Nanobody substitutions against a Deltaproteobacteria host attachment protein

The target is the host attachment protein of a Deltaproteobacteria bacterium, possibly a single domain of it: MEKNIGLWVDHSKAYLVTLKAKSETRTRFDAEIDSERTASYGSADRSPEKKVERRRINQLKEWYSELIKAISSADRIYIFGPGKAKNELLIAIEEDEAIASKVVGVEAADAMTENQMAARVRSFYGKEDSMTVPAYRRPPGA

The starting binder is a nanobody, numbered sequentially along its chain: QVQLVETGGGLVQPGGSLRLSCTASGFISDVDSMTWYRQAPGKQRELVAVIIIITDKPNYTDSVRGRFTISRDNTKNMVYLQMNSLKPEDTAVYYCNVNFGSSWGQGTQVTVSS

Structure prediction before any mutation:
Amino acid sequence: MEKNIGLWVDHSKAYLVTLKAKSETRTRFDAEIDSERTASYGSADRSPEKKVERRRINQLKEWYSELIKAISSADRIYIFGPGKAKNELLIAIEEDEAIASKVVGVEAADAMTENQMAARVRSFYGKEDSMTVPAYRRPPGA
Amino acid sequence: QVQLVETGGGLVQPGGSLRLSCTASGFISDVDSMTWYRQAPGKQRELVAVIIIITDKPNYTDSVRGRFTISRDNTKNMVYLQMNSLKPEDTAVYYCNVNFGSSWGQGTQVTVSS
Repeated sequence: MEKNIGLWVDHSKAYLVTLKAKSETRTRFDAEIDSERTASYGSADRSPEKKVERRRINQLKEWYSELIKAISSADRIYIFGPGKAKNELLIAIEEDEAIASKVVGVEAADAMTENQMAARVRSFYGKEDSMTVPAYRRPPGA
Repeated sequence: QVQLVETGGGLVQPGGSLRLSCTASGFISDVDSMTWYRQAPGKQRELVAVIIIITDKPNYTDSVRGRFTISRDNTKNMVYLQMNSLKPEDTAVYYCNVNFGSSWGQGTQVTVSS
């Protein structure tokens, strides 16, 4: 059976929705990235070197590496979320052609609940059951 | 708000070709991928083709790989699906989507029949 996933991702967390046959599972990941802390400027602990930025870059690389491991067994991959994290993850995925060839969508999305995330993933793959799919497929205002 | 209009469908014989077009109107921002779906009678909607904007890479479902080509025109906010070597199994209503979460259009009917 084909394993279809959706991954909502930002710089602090991700939610993986896995669809296989009629089964759905959900997994949460939390990033261990130092807060950039715009407040770091307020705390005056500012290095003129780029060590702070390099540390954050390395933490983001580790974050994306963790997510890539979690999605590597999928047959199709849909990535969505706010901001730049989805695009940064896509760039990291491109280093592995076997995984990159499975990406079938990348889309901007605002913050949303886990239920909304799962519904969006089901809709993206057309996997709504008959009780949750609009039976008529009428466009609004048609 | 984005409205999508699919055109280019029709009746064609097996082995024939069609070119579908998707025109997006309204406000379009942050388009990261463009997709074509299809839905045959009595079946769930399935992905057909996608183009990922950042990488400019297409991807296809296995049943159409090598026969269909997705492309886009950056200057006109249009996406295309060139369908060659059409088979009866390709008969469906085809839909495009350029910013998931938007409304779906009416689609365009493709019928492959002798």

All structures described here, and all gains, losses and neutral effects, are computed rather than measured.

Step 1 makes Asp32→Glu in CDR1 and Ile54→Leu and Lys57→Thr in CDR2. For binding to the target, the set is predicted to be very harmful, and the start remains the running best. In the start, Asp32 forms a salt bridge with target Lys86, Ile54 rests on target Leu90, and Lys57 pairs with target Glu94 and Glu97. Threonine cannot replace that positive charge, but the variant has no reliable pose in which to check this.

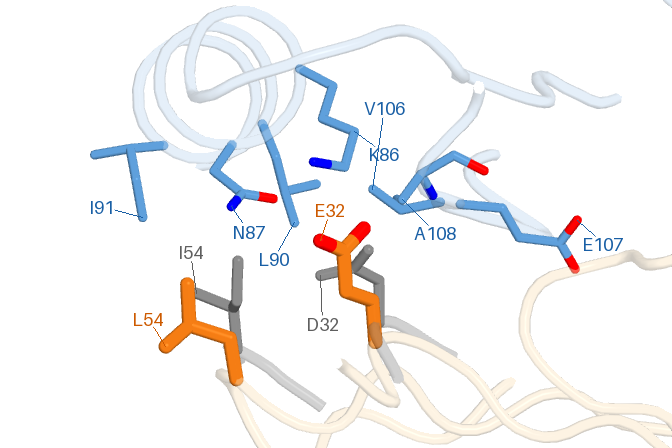
Asp32→Glu and Ile54→Leu, overlaid on the earlier pose near target Lys86 and Leu90, with old side chains gray, new ones orange and target residues blue. The close-ups each come from a single predicted structure, whose polar contacts are dashed; the description keeps to bonds found in a majority of the models.

Step 2 pairs Asp32→Arg with Phe100→Asn in CDR3. With these, the binder is predicted to bind much less tightly, and both are dropped. No convincing complex emerges. Arginine would bring a like charge to target Lys86, while asparagine would give up the ring that lies against target Ser123 and Phe124. Either could be costly.

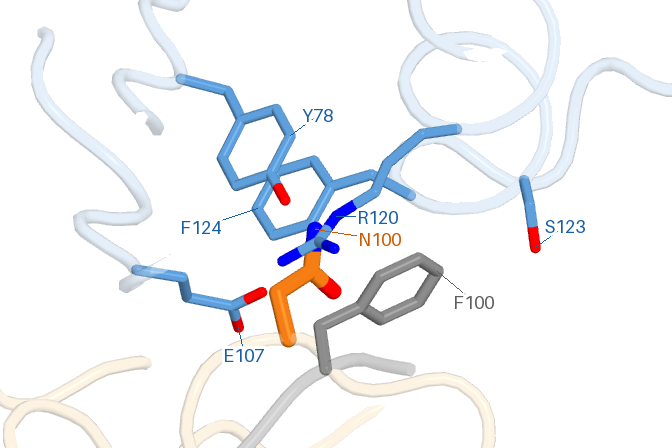
Phe100→Asn, overlaid on the earlier pose beside target Ser123 and Phe124.

Step 3 tests Asp32→Leu, Ser33→Thr and Ile54→Leu against the running best: far weaker in the prediction, and not kept. The variant's placement is uncertain. Leucine at 32 cannot form the salt bridge to target Lys86. Binder Ser33 hydrogen-bonds to the backbone of target Val106, in a strand, and a branched side chain might disturb that close approach.

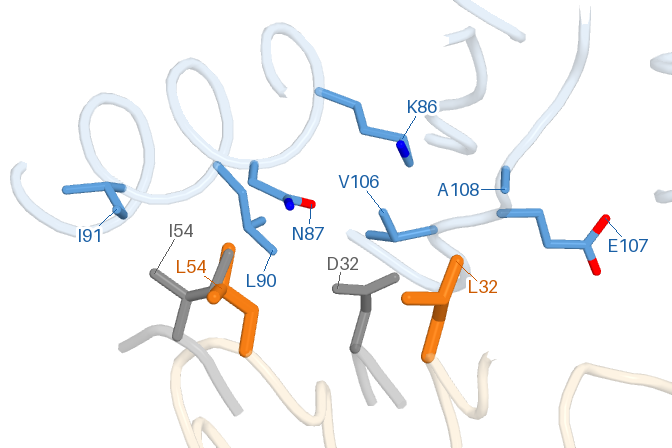
Asp32→Leu and Ile54→Leu with target Lys86, Leu90 and Val106.

In step 4, Ile52→Met and Ile54→Asn in CDR2 and Asn97→Phe in CDR3, when placed in the running best, shift predicted binding very unfavorably and are discarded. Binder Ile52 sits on target Gly105 and Val106, and Asn97 has no steady contact. Putting a polar amide at 54, against target Leu90, may weaken hydrophobic packing, though without a dependable pose the three cannot be told apart.

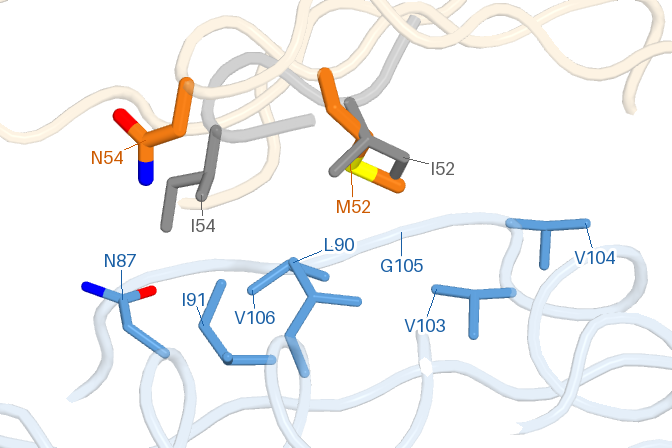
Ile52→Met and Ile54→Asn, overlaid on the earlier pose near target Leu90, Gly105 and Val106.

Step 5 applies only Ile54→Leu and Lys57→Thr. The pair is computed to be very harmful to binding, again with no trustworthy pose, and is set aside. The loss in step 1 therefore does not require a change at 32. Removing the salt bridges to target Glu94 and Glu97 seems a likelier cause than exchanging one hydrophobic isomer for another.

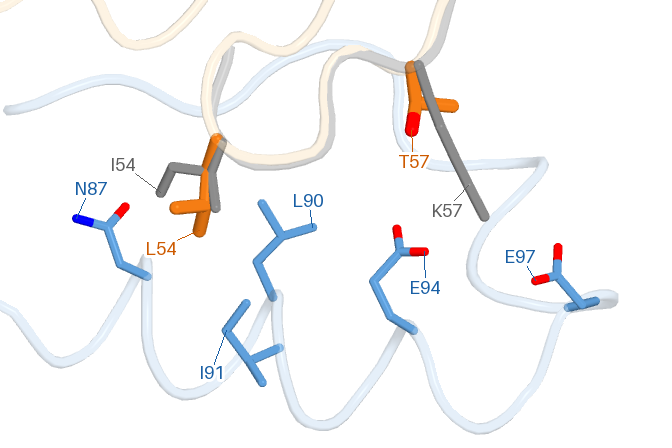
Ile54→Leu and Lys57→Thr, overlaid on the earlier pose beside target Leu90, Glu94 and Glu97.

Step 6 combines Asp32→His with Asn59→Trp in CDR2. The modelled binder holds the target far less tightly, so the start stays in place. Histidine removes the negative charge facing target Lys86. Tryptophan adds a large ring where Asn59 hydrogen-bonds to the backbone of target Ser101. The model cannot settle on a pose, leaving both as suspects.

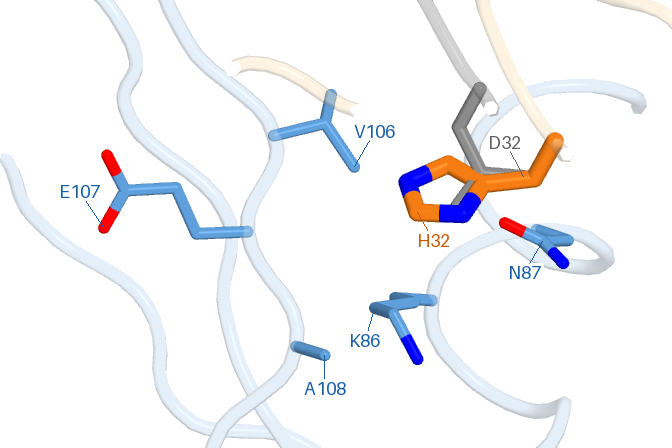
Asp32→His with target Lys86, Val106 and Ala108.

Step 7 compares Ile54→Leu, Lys57→Arg and Asn59→His with the running best: stronger, by prediction, and all three are carried forward. Binder Leu54 now touches target Asn87 and Ile91 as well as Leu90, along one helix. Arg57 retains both salt bridges and also leans on target Ala100. His59 keeps the bond to target Ser101 and adds contact with target Val104. The gain plausibly comes from covering more surface while preserving charge. Since Leu54 is accommodated here, suspicion for step 5 falls further on Thr57.

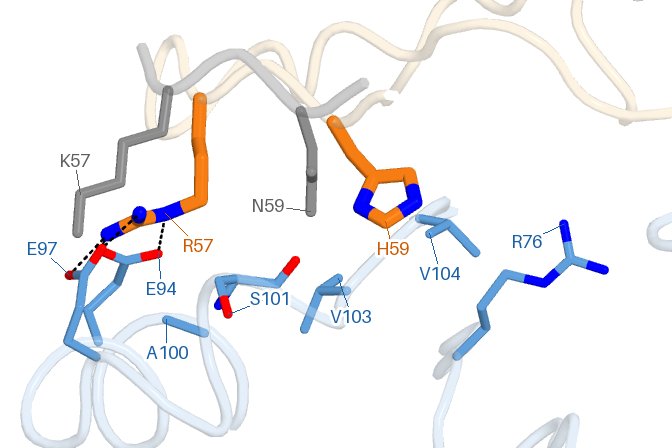
Lys57→Arg and Asn59→His with target Glu94, Glu97, Ala100, Ser101 and Val104.

In step 8, Ile52→Leu and Arg57→Pro move predicted binding sharply in the unfavorable direction, and neither is retained. There is no reliable pose. Proline forfeits the salt bridges to target Glu94 and Glu97 and constrains the CDR2 backbone, while leucine changes the shape presented to target Gly105 and Val106.

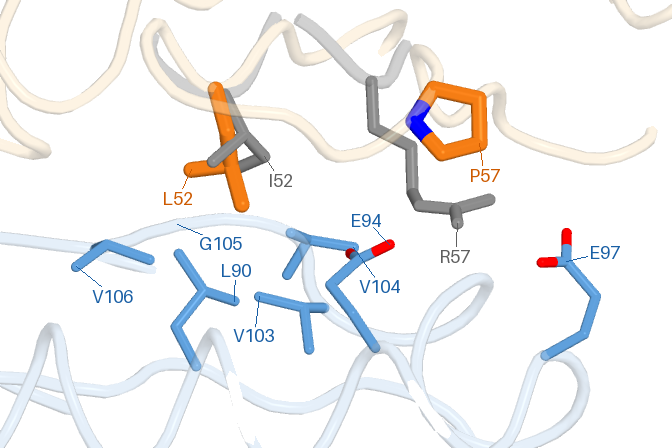
Ile52→Leu and Arg57→Pro, overlaid on the earlier pose near target Glu94, Glu97 and Val106.

Step 9 makes Val50→Ser and Thr55→Val, both in CDR2. For binding to the target, they are predicted to be highly beneficial, and this becomes the running best. Where binder Val50 simply rested on target Val104, serine hydrogen-bonds to that residue's backbone. Val55 touches target Leu90 and Glu94 as threonine did, but a methyl in place of the hydroxyl probably suits the leucine better. Elsewhere, binder Ser33 gains contact with target Gly105, Ile52 reaches target Leu90, and framework Arg45 regains a salt bridge with target Glu128. Binder His59 loses its bond to target Ser101.

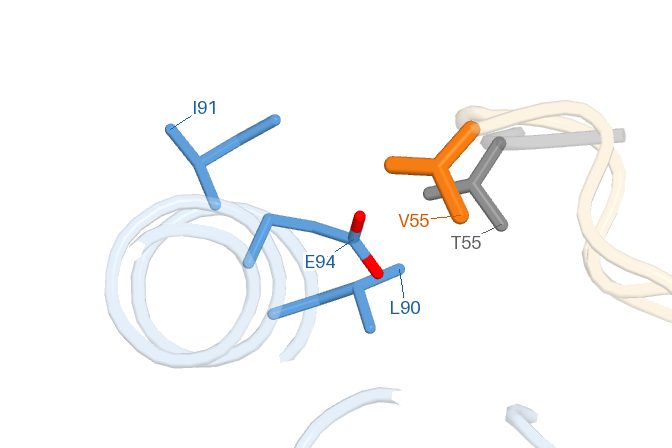
Thr55→Val with target Leu90, Ile91 and Glu94.

Step 10 introduces Val55→Asp and Phe100→Ser. With them, the binder is expected to bind far less tightly, and they are dropped. No credible pose is found. Aspartate would place a negative charge beside target Leu90 and Glu94, suiting neither. Serine would leave little to fill the space Phe100 occupies against target Arg120, Ser123 and Phe124.

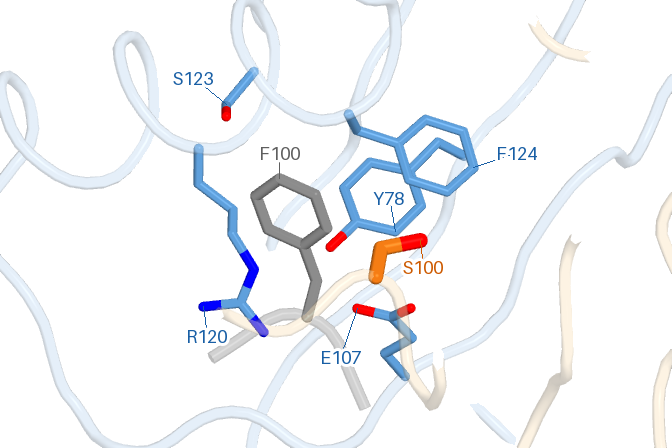
Phe100→Ser, overlaid on the earlier pose beside target Arg120, Ser123 and Phe124.

Step 11 sets Ile52→Thr, Arg57→His and Phe100→Tyr against the running best: much weaker as modelled, and not adopted. Binder Ile52 spans target Leu90 and Val103 through Val106, whereas threonine only grazes Val103 and Val106. His57 trades two salt bridges for a hydrogen bond to target Glu94. Tyr100 gains a hydrogen bond to target Ser123 but loses target Arg120 and Phe124. All three sites give up contacts, and the loss may be shared.

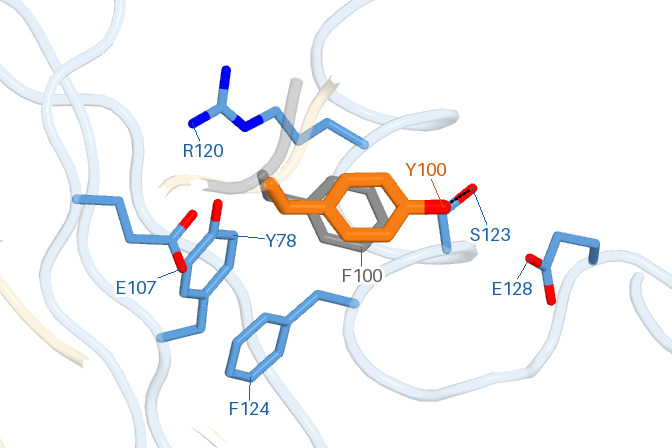
Phe100→Tyr with target Glu107, Arg120, Ser123 and Phe124.

In step 12, Ser33→Tyr and Arg57→Asn shift computed binding very unfavorably, and the running best stands. With no dependable pose, the reasons are inferred. Tyrosine may be too large for binder position 33, which lies tight against target Gly105 and Val106, and asparagine offers no charge to the two target glutamates.

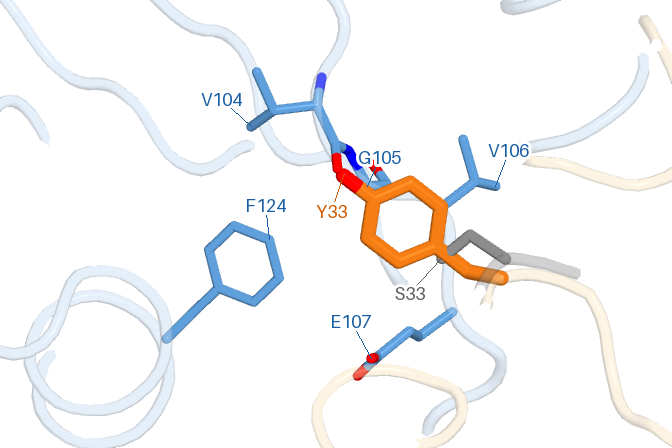
Ser33→Tyr, overlaid on the earlier pose beside target Gly105 and Val106.

Step 13 makes Asp32→Glu and Phe100→Val. These are predicted to benefit binding, and both join the running best. Binder Glu32 keeps the salt bridge to target Lys86 and now packs against it too, but loses the bond to the backbone of target Ala108. Binder Asn99 picks up a bond to that backbone and touches target Glu107. Val100 still contacts target Arg120, Ser123 and Phe124, and its backbone keeps the hydrogen bond to Glu107 while losing the one to Arg120. An aromatic ring thus seems unnecessary at 100, although neither substitution can be credited alone.

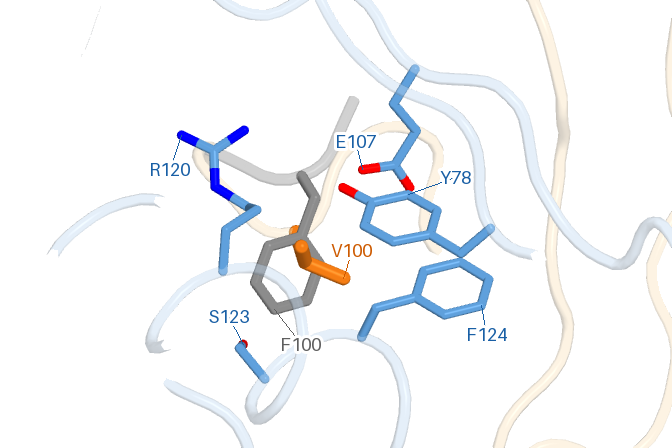
Phe100→Val with target Glu107, Arg120, Ser123 and Phe124.

Step 14 pairs Ile52→Val with Gly101→Ser in CDR3. With these, the binder is predicted to bind about as tightly, and the running best is unchanged. Valine holds on to target Leu90 and Val106 but lets go of Val103 and Gly105. Binder position 101 only brushes target Arg120 with either residue, and binder Glu32 gains a bond to the backbone of target Ala108. The small losses and gains may cancel.

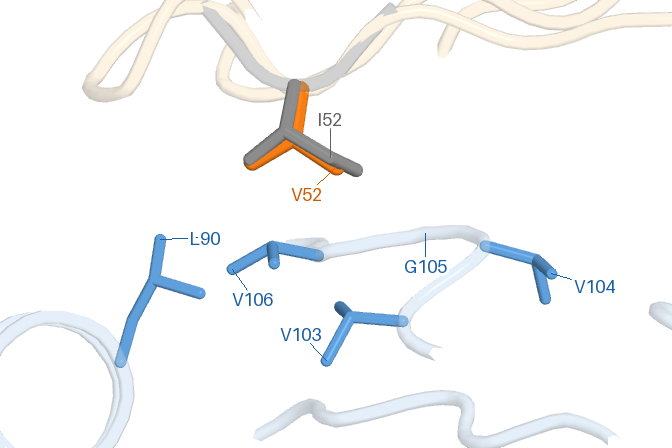
Ile52→Val with target Leu90, Val103, Gly105 and Val106.

Step 15 weighs Glu32→Met, Ser33→Val and Arg57→Lys against the running best: far weaker in the prediction, and not kept. Methionine still lies against target Lys86 but forms no salt bridge. Val33 loses both hydrogen bonds to target Val106. Lys57 keeps its salt bridges and gives up only target Ala100, so the CDR1 changes are the likelier cause. Binder Asn99 also loses its contacts, and Ile52 leaves target Leu90.

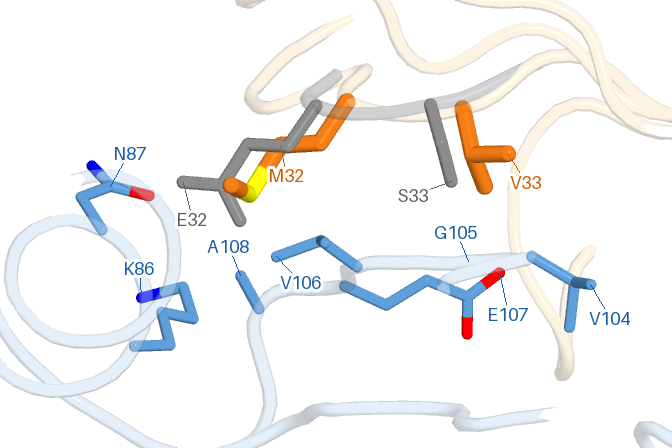
Glu32→Met and Ser33→Val with target Lys86, Gly105, Val106 and Glu107.

The best design overall comes from step 13 and carries Asp32→Glu, Val50→Ser, Ile54→Leu, Thr55→Val, Lys57→Arg, Asn59→His and Phe100→Val. It has a confidently modelled interface and is predicted to bind far better than the start: QVQLVETGGGLVQPGGSLRLSCTASGFISDVESMTWYRQAPGKQRELVASIIILVDRPHYTDSVRGRFTISRDNTKNMVYLQMNSLKPEDTAVYYCNVNVGSSWGQGTQVTVSS

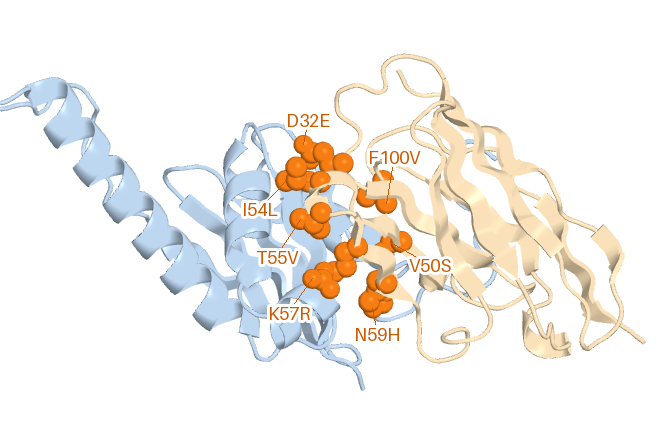
The final complex, with the target pale blue, the binder pale orange and the side chains that differ from the start as orange spheres.

The predictions favor a binder that hydrogen-bonds along the target's Val104 to Ala108 strand, using serines at 33 and 50 and Asn99. They favor an acid at binder position 32 for target Lys86, and a long positive side chain at 57, arginine in the best design, for target Glu94 and Glu97. Aliphatic residues at 52, 54 and 55 cover target Leu90 and its neighbors, His59 rests on target Val104, and valine or phenylalanine at 100 meets target Ser123 and Phe124. Framework Tyr37, Arg45 and Leu47 add contacts around target Phe124 and Glu128.

The changes to avoid are removing or reversing the charge at 32 or 57, enlarging Ser33, putting an acid at 55, and placing polar residues at 52, 54 or 100. Every substitution was tried in combination, so these remain inferences from predicted trends.